Biochemist: How does a nanobody grip a site where greasy, often aromatic side chains lie among charged ones, without leaving polar groups unpaired? The target is a DUF1934 domain-containing protein from Bacillota.

Target: MRKDVQVSVLGILNAGGGPEAILTRTTGICSPQGGGCQVSYWELDEHGNVTDNRLFLSQTEIRLDRSGAISGSFRFMPGERTKALYRTPFGEIGFLAETESCTMEADGNGLEARLEYRLYEGGRLFSQNILSVRIKEDGMAGPVLDHTTRRNHI

Starting nanobody, numbered sequentially along the chain: QVQLVESGGGLVQAGGSLRLSCAASGRIGGMLVMGWFRQAPGKERDIVAAIFNAGGRTYYADSVKGRFTISRDNAKNTVYLQMNSLKPEDTAVYYCNAIAQGGGPLSWAQSWGQGTQVTVSS

Backbone model:
């Protein structure tokens, strides 16, 4: 059954300058699949360009497909090294992701996933990353009306 | 968010040289690629050159190969475009562009400078 959900993503990344935290809040549609959840959501930049995201969260892997001005796919599985290719206005950029941990907990009120991984470009460590994703069904208390947050994503 | 400031544009006679600079500031961790686009009046914005994080790999549009050189000063977070043997056809607004990692694995931020005018007279 497809459901409207609140999506919260907290990313902590370190690309050599120390850790930085970035919080994103938006809404999306969750479709249950095989012990996980596929969440579709859109992002708009300040120029009105749309990025489509499909995020699959499960206990064994996390996948994200992104389509827009910068397009690509990542697959994160514990104990695996996976390749990803991004299309950008400058051409293609290749990454290798090394997943340190991937966990997911679900209850009657939502889902929380946590991912730790290292990202490599050209054989060199590019960044160390911790990702926390929370998916909550929209409640009866009414919608979240934070248009500024949705419009001013990082 | 990455902020980009271009400089070095101006008026130059054909055959001359100019050096453009693009200084990056703000949240510059996780920079993947920086480069230059240009837009002539009535035309689309076209890629000119790029310098990638991995191994300093570069790309040049065919129209500028052998005449333009892109380089990077990591200490200053600045990218340069050395433009030699300039032609009237190189007249355009030159825009710096950068792509850096955002908060998640597929959260990438693209930033554009405001542009700098290059005019090559006959």
């Amino acid at each position: 059954m497809r459901k409207d959900v609140q999506v919260s993503v907290l990313g902590i990344l370190n690309a050599g300058g120390g850790p930085e935290a970035i919080l994103t809040r938006t809404t999306g549609i969750c479709s249950p699949q095989g012990g996980g959840c596929q969440v579709s959501y859109w992002e708009l930049d300040e120029h009105g360009n749309v990025t489509d995201n499909r995020l699959f969260l499960s206990q064994t892997e996390i996948r994200l497909d992104r389509s827009g001005a910068i397009s690509g796919s990542f697959r994160f599985m514990p104990g695996e090294r996976t390749k990803a290719l991004y299309r950008t206005p400058f051409g293609e950029i290749g990454f290798l992701a090394e997943t340190e941990s991937c966990t997911m907990e679900a209850d009657g009120n939502g889902l929380e996933a946590r991912l730790e991984y290292r990202l490599y470009e050209g054989g060199r460590l590019f960044s160390q990353n911790i990702l926390s994703v929370r998916i909550k069904e929209d409640g009866m208390a009414g919608p979240v009306l934070d248009h500024t947050t949705r419009r001013n994503h990082i | 968010q990455v902020q980009l400031v271009e400089s070095g544009g101006g008026l130059v006679q054909a055959g001359g040289s100019l050096r453009l600079s693009c200084a990056a500031s703000g949240r510059i961790g996780g920079m993947l690629v920086m480069g230059w686009f240009r837009q002539a009046p009535g035309k689309e914005r076209d890629i000119v050159a790029a310098i990638f994080n991995a191994g300093g790999r570069t790309y040049y549009a065919d129209s500028v190969k052998g005449r333009f050189t892109i380089s990077r000063d990591n200490a200053k977070n600045t990218v340069y475009l050395q433009m030699n043997s300039l032609k009237p056809e190189d007249t355009a607004v030159y825009y710096c562009n950068a792509i850096a990692q955002g908060g998640g694995p597929l959260s990438w931020a693209q930033s554009w400078g405001q542009g700098t005018q290059v005019t090559v007279s006959s």

Structural biologist: The site combines strands with loops, one carrying the target's F90. Every structure and outcome here is computed by a prediction model, not measured in an assay.

Biochemist: After G102V in CDR3, does the nanobody bind more or less avidly?

Structural biologist: Neither, by prediction. Glycine grazes the target's L13 and I22, while valine rests against I22. That contact alone seems insufficient, so the start remains our baseline.

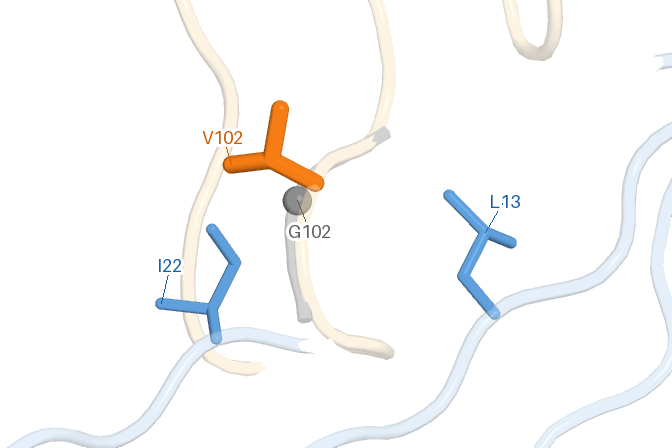
G102V near target L13 and I22, with the old side chain gray, the new one orange and target residues blue. The close-ups each come from a single predicted structure, whose polar contacts are dashed; only those that persist from model to model count as bonds in the text.

Biochemist: Should I expect A50G in CDR2 to boost binding?

Structural biologist: Yes, a boost is predicted. Position 50 largely lets go of the target's F90, but the binder's Y59 now meets that ring, while its I47 and F52 reach the neighbouring P89 and G91. Removing the methyl probably lets this loop settle in. This becomes the baseline.

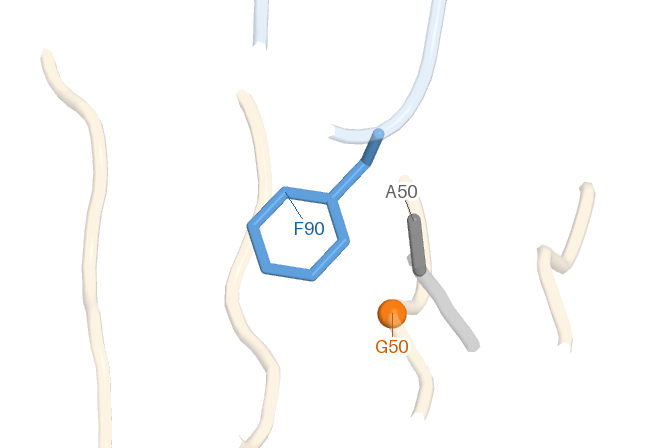
A50G beside target F90.

Biochemist: I claim F52E in CDR2 with Q101N in CDR3 binds about as well as the baseline. True?

Structural biologist: False; predicted binding is worse. Glutamate gives up the target's F90 and G91 and approaches the like-charged E121. The shorter asparagine loses hydrogen bonds to target S127 and N129. Either could hurt, and neither is kept.

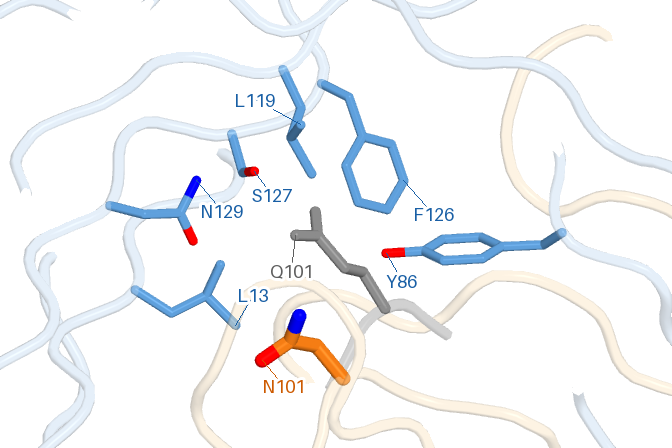
Q101N near target L13, Y86, F126, S127 and N129.

Biochemist: I can only afford improvements. Does N97F with L106Y, both in CDR3, qualify?

Structural biologist: It doesn't; computed binding goes down. Phenylalanine gains contact with the target's F90, but the binder's I99 loses it. Tyrosine trades target A84 and Y86 for R66 and S73. The rings may displace as much as they add.

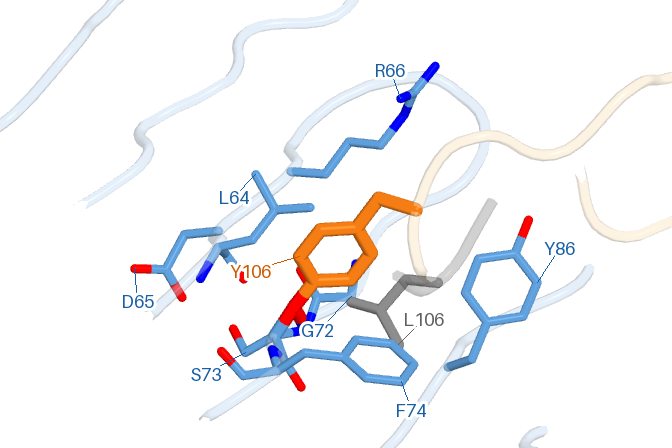
L106Y near target R66, S73, F74 and Y86.

Biochemist: How does M31W in CDR1 with Q110H in CDR3 affect recognition?

Structural biologist: Recognition is predicted to suffer. Tryptophan, like methionine, only brushes the target's F126, while histidine adds a backbone hydrogen bond to target H47. These contacts don't explain the decline.

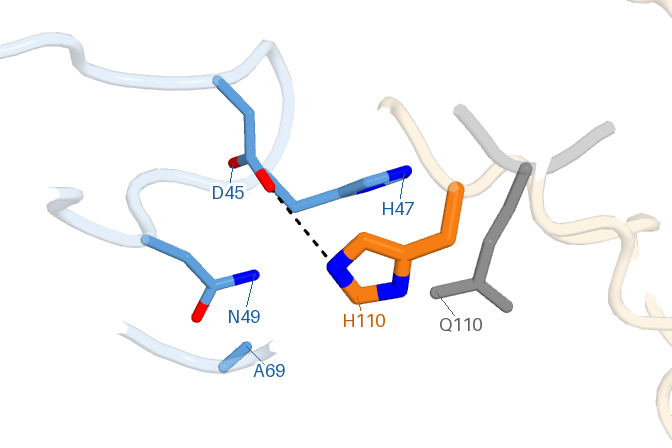
Q110H near target D45, H47 and N49.

Biochemist: Classify binding with F52N in CDR2 and I99S in CDR3: increased, decreased or unchanged?

Structural biologist: Decreased, in the model. Asparagine hydrogen-bonds to the target's E121 but abandons F90, G91 and I93. Serine loses isoleucine's hold on target T88, P89 and F90. Stripping nonpolar cover from this loop is the likely cost.

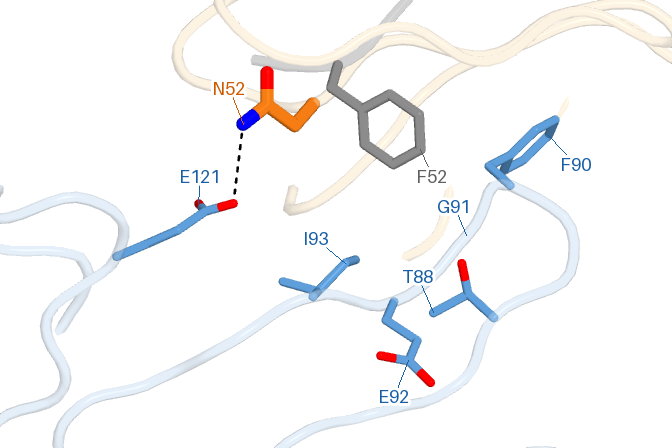
F52N near target F90, G91, I93 and E121.

Biochemist: With G102V and P105N together in CDR3, is binding more or less avid?

Structural biologist: More avid, the prediction says. Valine again meets the target's I22. Asparagine leaves proline's hydrophobic contacts, including target L64 and F74, and hydrogen-bonds to E43. The binder's G104 gains backbone hydrogen bonds to target G11 and Y117. Since G102V alone was neutral, I infer that P105N or the pairing helps, perhaps by freeing the backbone. Both join the baseline.

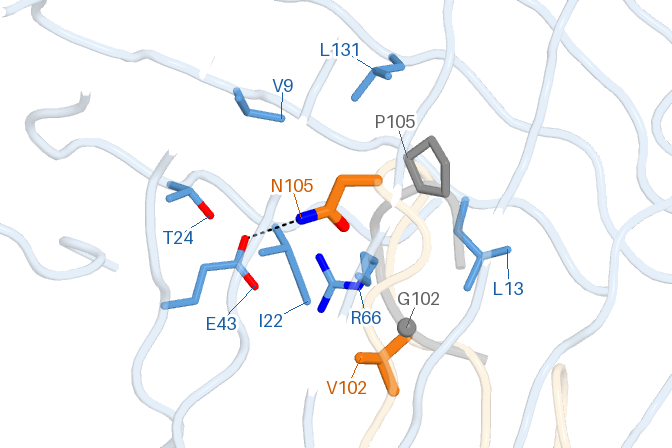
P105N and G102V near target I22, E43 and R66, with the old binder laid onto the new pose.

Biochemist: Would you expect a boost from L106G with S107A in CDR3?

Structural biologist: Yes, the model favors it. Glycine sheds leucine's contacts with the target's L64, F74, F76 and Y117 but keeps backbone hydrogen bonds to R66 and Y86. Alanine settles against target I22, which serine only skimmed, and the binder's N105 now lies against G11 and I22. A trimmer loop may fit better, though I can't divide the credit. Both enter the baseline.

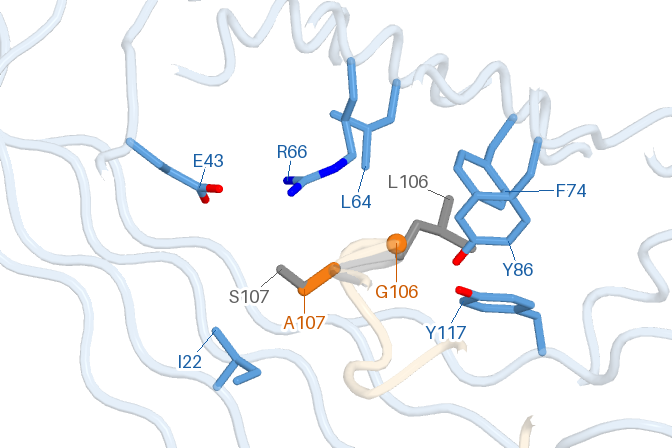
L106G and S107A near target I22, R66, F74 and Y86.

Biochemist: True or false: L32Y in CDR1 with G106S in CDR3 matches the baseline.

Structural biologist: False; it is predicted to bind far worse. Tyrosine hydrogen-bonds to the target's E121 but loses Y86. Serine hydrogen-bonds to target Y117 in place of glycine's bonds to R66 and Y86. The new bonds may not repay the rearrangement.

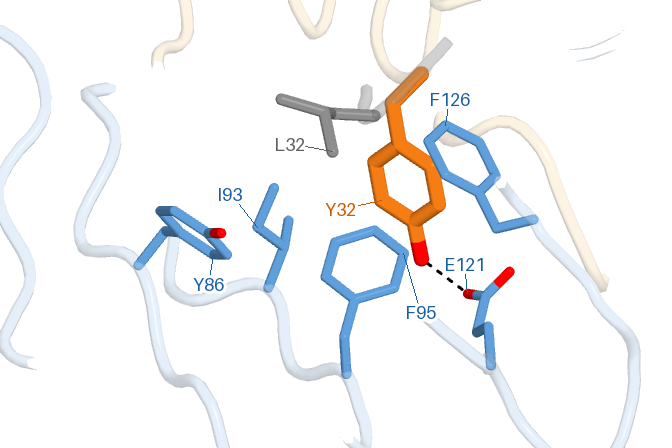
L32Y near target Y86, I93, F95, E121 and F126.

Biochemist: Is G103R in CDR3 worth my budget?

Structural biologist: No, predicted binding falls sharply. Glycine lies lightly against the target's G11, L13, I22 and N129. Arginine reaches target E20 without forming a salt bridge, and the binder's L32 and Q101 lose target Y86. This lone replacement suggests the turn accommodates bulk poorly.

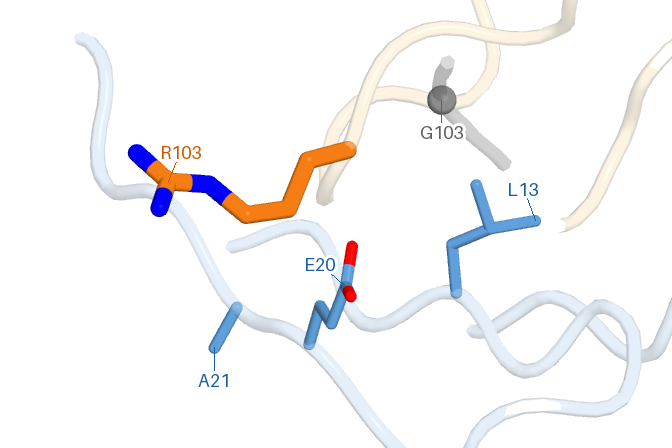
G103R near target L13, E20 and A21, with the old binder laid onto the new pose.

Biochemist: Help me understand recognition with F52L in CDR2 and G104Y in CDR3.

Structural biologist: It suffers badly in the prediction. Leucine keeps the target's I93 but loses F90 and G91. Tyrosine hydrogen-bonds to target Y41, E43 and R66, yet forfeits glycine's backbone bonds to G11 and Y117. Either loss could outweigh the new contacts.

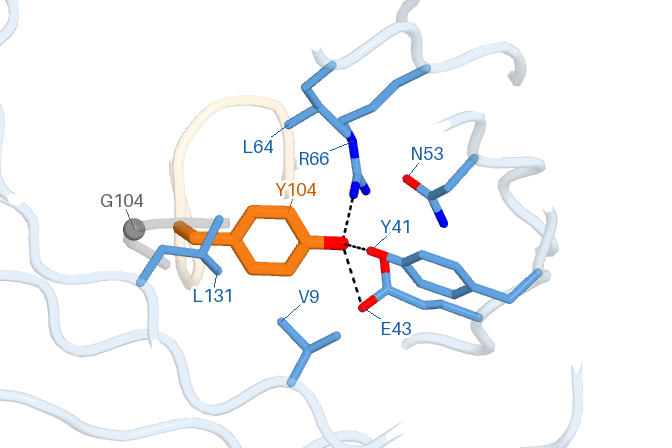
G104Y near target V9, Y41, E43 and R66.

Biochemist: How would you classify V102M in CDR3?

Structural biologist: A large predicted decrease. Methionine still touches the target's I22, but the binder's G104 loses its backbone bond with G11, and its L32 and Q101 leave target Y86. Glycine and valine were both tolerated earlier, so the longer chain may unsettle the loop.

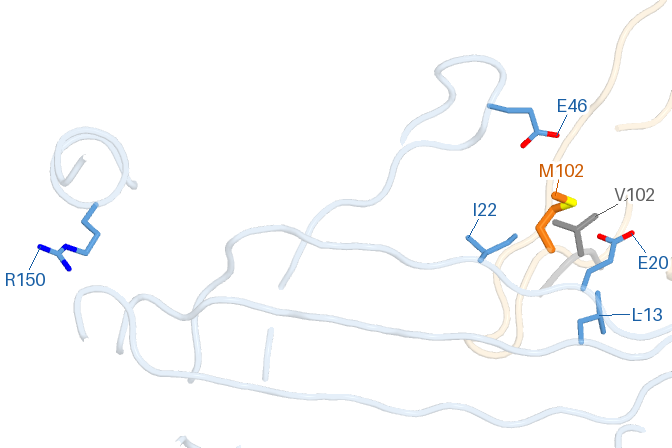
V102M near target L13, E20 and I22.

Biochemist: Do G30I and V33A in CDR1 make binding more or less avid?

Structural biologist: Much less avid, as modelled. Isoleucine gains the target's L13 and A15, where glycine made little contact, and alanine still touches F90. Those local contacts don't explain the drop, though the binder's L32 and Q101 again lose target Y86.

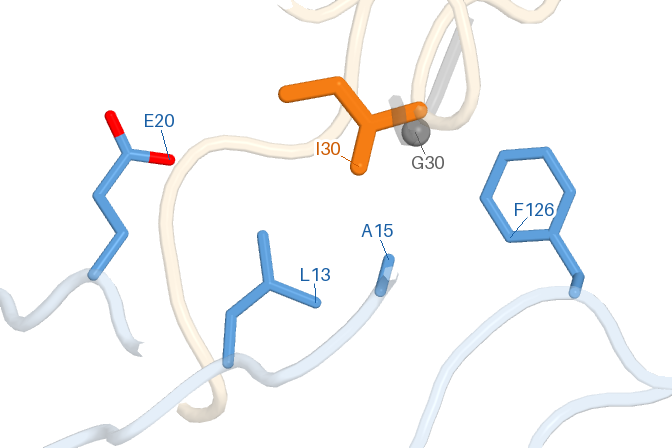
G30I near target L13, A15 and F126.

Biochemist: Should R27K in CDR1 with A107K in CDR3 boost binding?

Structural biologist: No, expect a steep decline. Lysine 27 keeps the charge but loses arginine's salt bridge to the target's E20 and hydrogen bonds to the G17 and G18 backbone, which probably need the branched guanidinium. Lysine 107 leaves target I22 for the like-charged R66. Both are plausible costs.

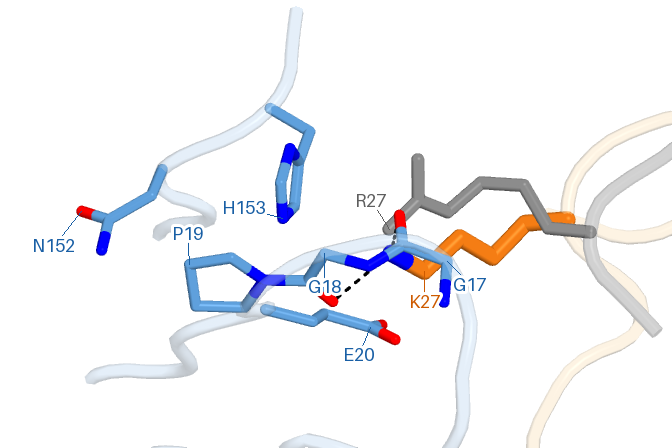
R27K near target G17, G18 and E20.

Biochemist: Suppose I say F52Y in CDR2 with Q110F in CDR3 equals the baseline.

Structural biologist: The prediction disagrees: far worse. Tyrosine keeps the target's F90 and I93 and adds hydrogen bonds to T88 and the loop backbone. Phenylalanine reaches target A69, I70 and P89, where glutamine only grazed I70. These gains don't account for the result, but the binder's L32 and Q101 lose target Y86 here too.

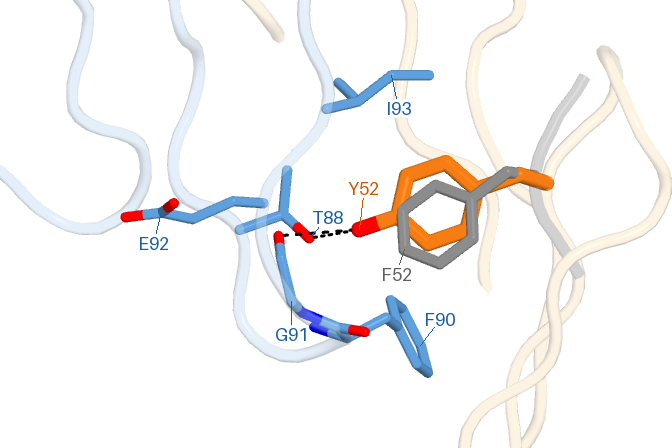
F52Y near target T88, F90, G91 and I93.

Biochemist: Does Y59V in CDR2 with N105T in CDR3 earn a place in my budget?

Structural biologist: It doesn't; computed binding drops heavily. Valine still meets the target's F90, but the binder's I47 and F52 lose P89 and G91. Threonine shifts from target G11 and I22 to V9, L131 and R66. Both areas seem disturbed.

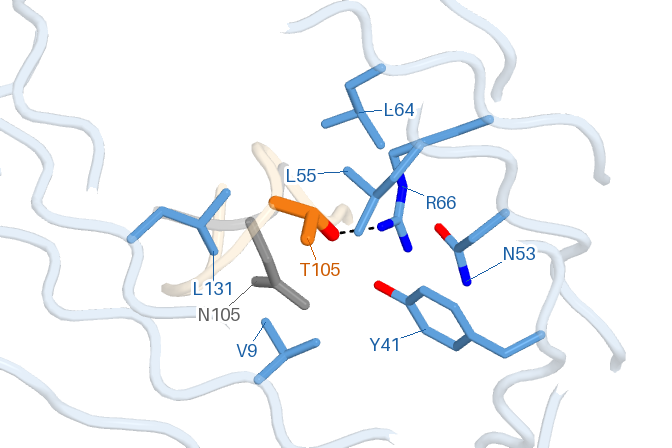
N105T near target V9, R66 and L131.

Biochemist: What happens to recognition with F52I in CDR2 and N105V in CDR3?

Structural biologist: It is predicted to suffer greatly. Isoleucine retains only the target's I93. Valine moves from target G11 and I22 to L64 and L131, and the binder's A107 loses I22. Proline, threonine and valine at 105 all reach L131 and appear in weaker designs, hinting that asparagine positions the loop better.

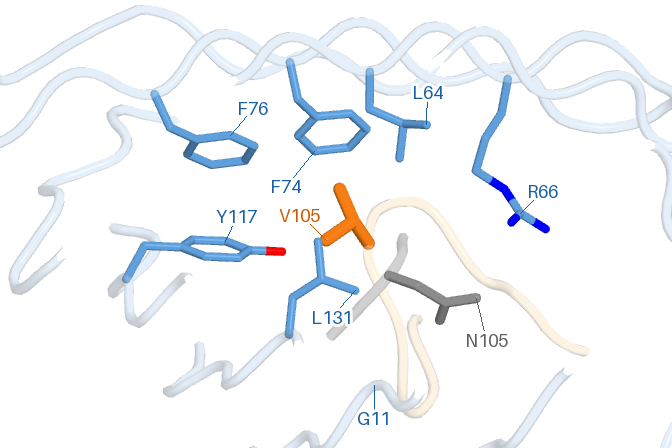
N105V near target G11, L64 and L131.

Biochemist: Classify G35I in CDR1 with G106N in CDR3.

Structural biologist: Predicted binding is greatly decreased. Isoleucine presses against the target's F90, which glycine hardly reached, while the binder's F37 loses that ring and its I47 and F52 lose P89 and G91. Asparagine adds contacts with target L64 and F74. Crowding is plausible at either position.

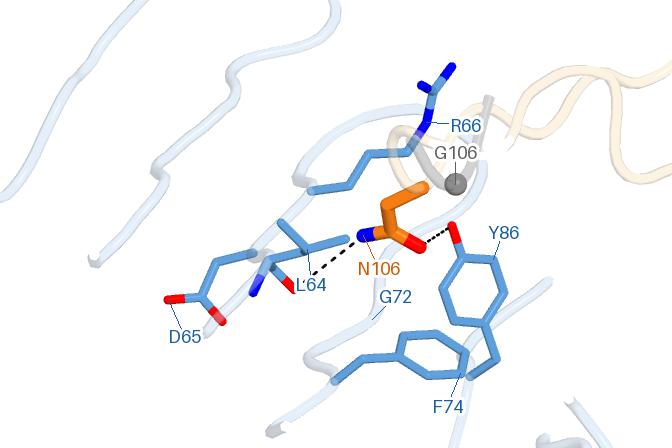
G106N near target L64, R66, F74 and Y86.

Biochemist: Which mutant comes out best overall?

Structural biologist: The baseline carrying A50G, G102V, P105N, L106G and S107A. Its interface is confidently modelled, and its predicted binding is far better than the start's.

Final nanobody: QVQLVESGGGLVQAGGSLRLSCAASGRIGGMLVMGWFRQAPGKERDIVAGIFNAGGRTYYADSVKGRFTISRDNAKNTVYLQMNSLKPEDTAVYYCNAIAQVGGNGAWAQSWGQGTQVTVSS

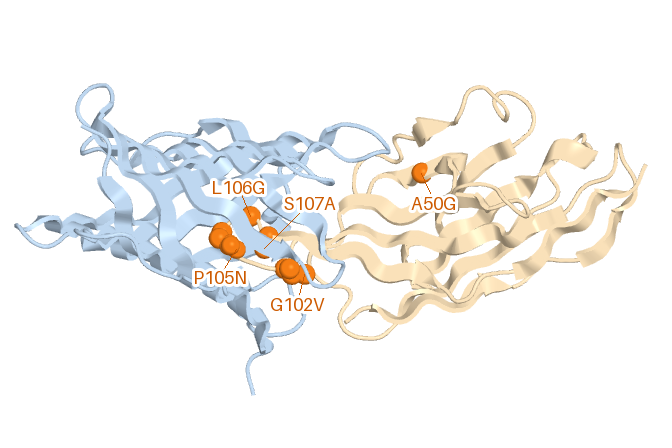
The whole final complex, with the target pale blue, the binder pale orange and side chains that differ from the start as orange spheres.

Biochemist: So what does this target want from a binder?

Structural biologist: The predictions favor a roomy hydrophobic cradle for the target's F90, formed by the binder's V33, F37, I47, F52, Y59 and I99, with glycine at 50. Every mutant replacing F52 fares worse, though each carries another replacement.

They also favor a compact CDR3: glycines at 103, 104 and 106, asparagine at 105, and small nonpolar V102 and A107 against the target's I22. That arrangement lets the loop's backbone hydrogen-bond to target G11, R66, Y86 and Y117. Elsewhere, the binder's R27 pairs with target E20, its Q101 reaches S127 and N129, its W108 covers A69 and I70, and its L32 sits among Y86, I93, F95 and F126.

The models argue against bulk in the CDR3 turn, crowding around target F90, like charges close together, and pulling the binder's L32 and Q101 off target Y86. Many of these inferences rest on paired replacements, but added contacts repeatedly fail to improve predicted binding when existing ones are displaced.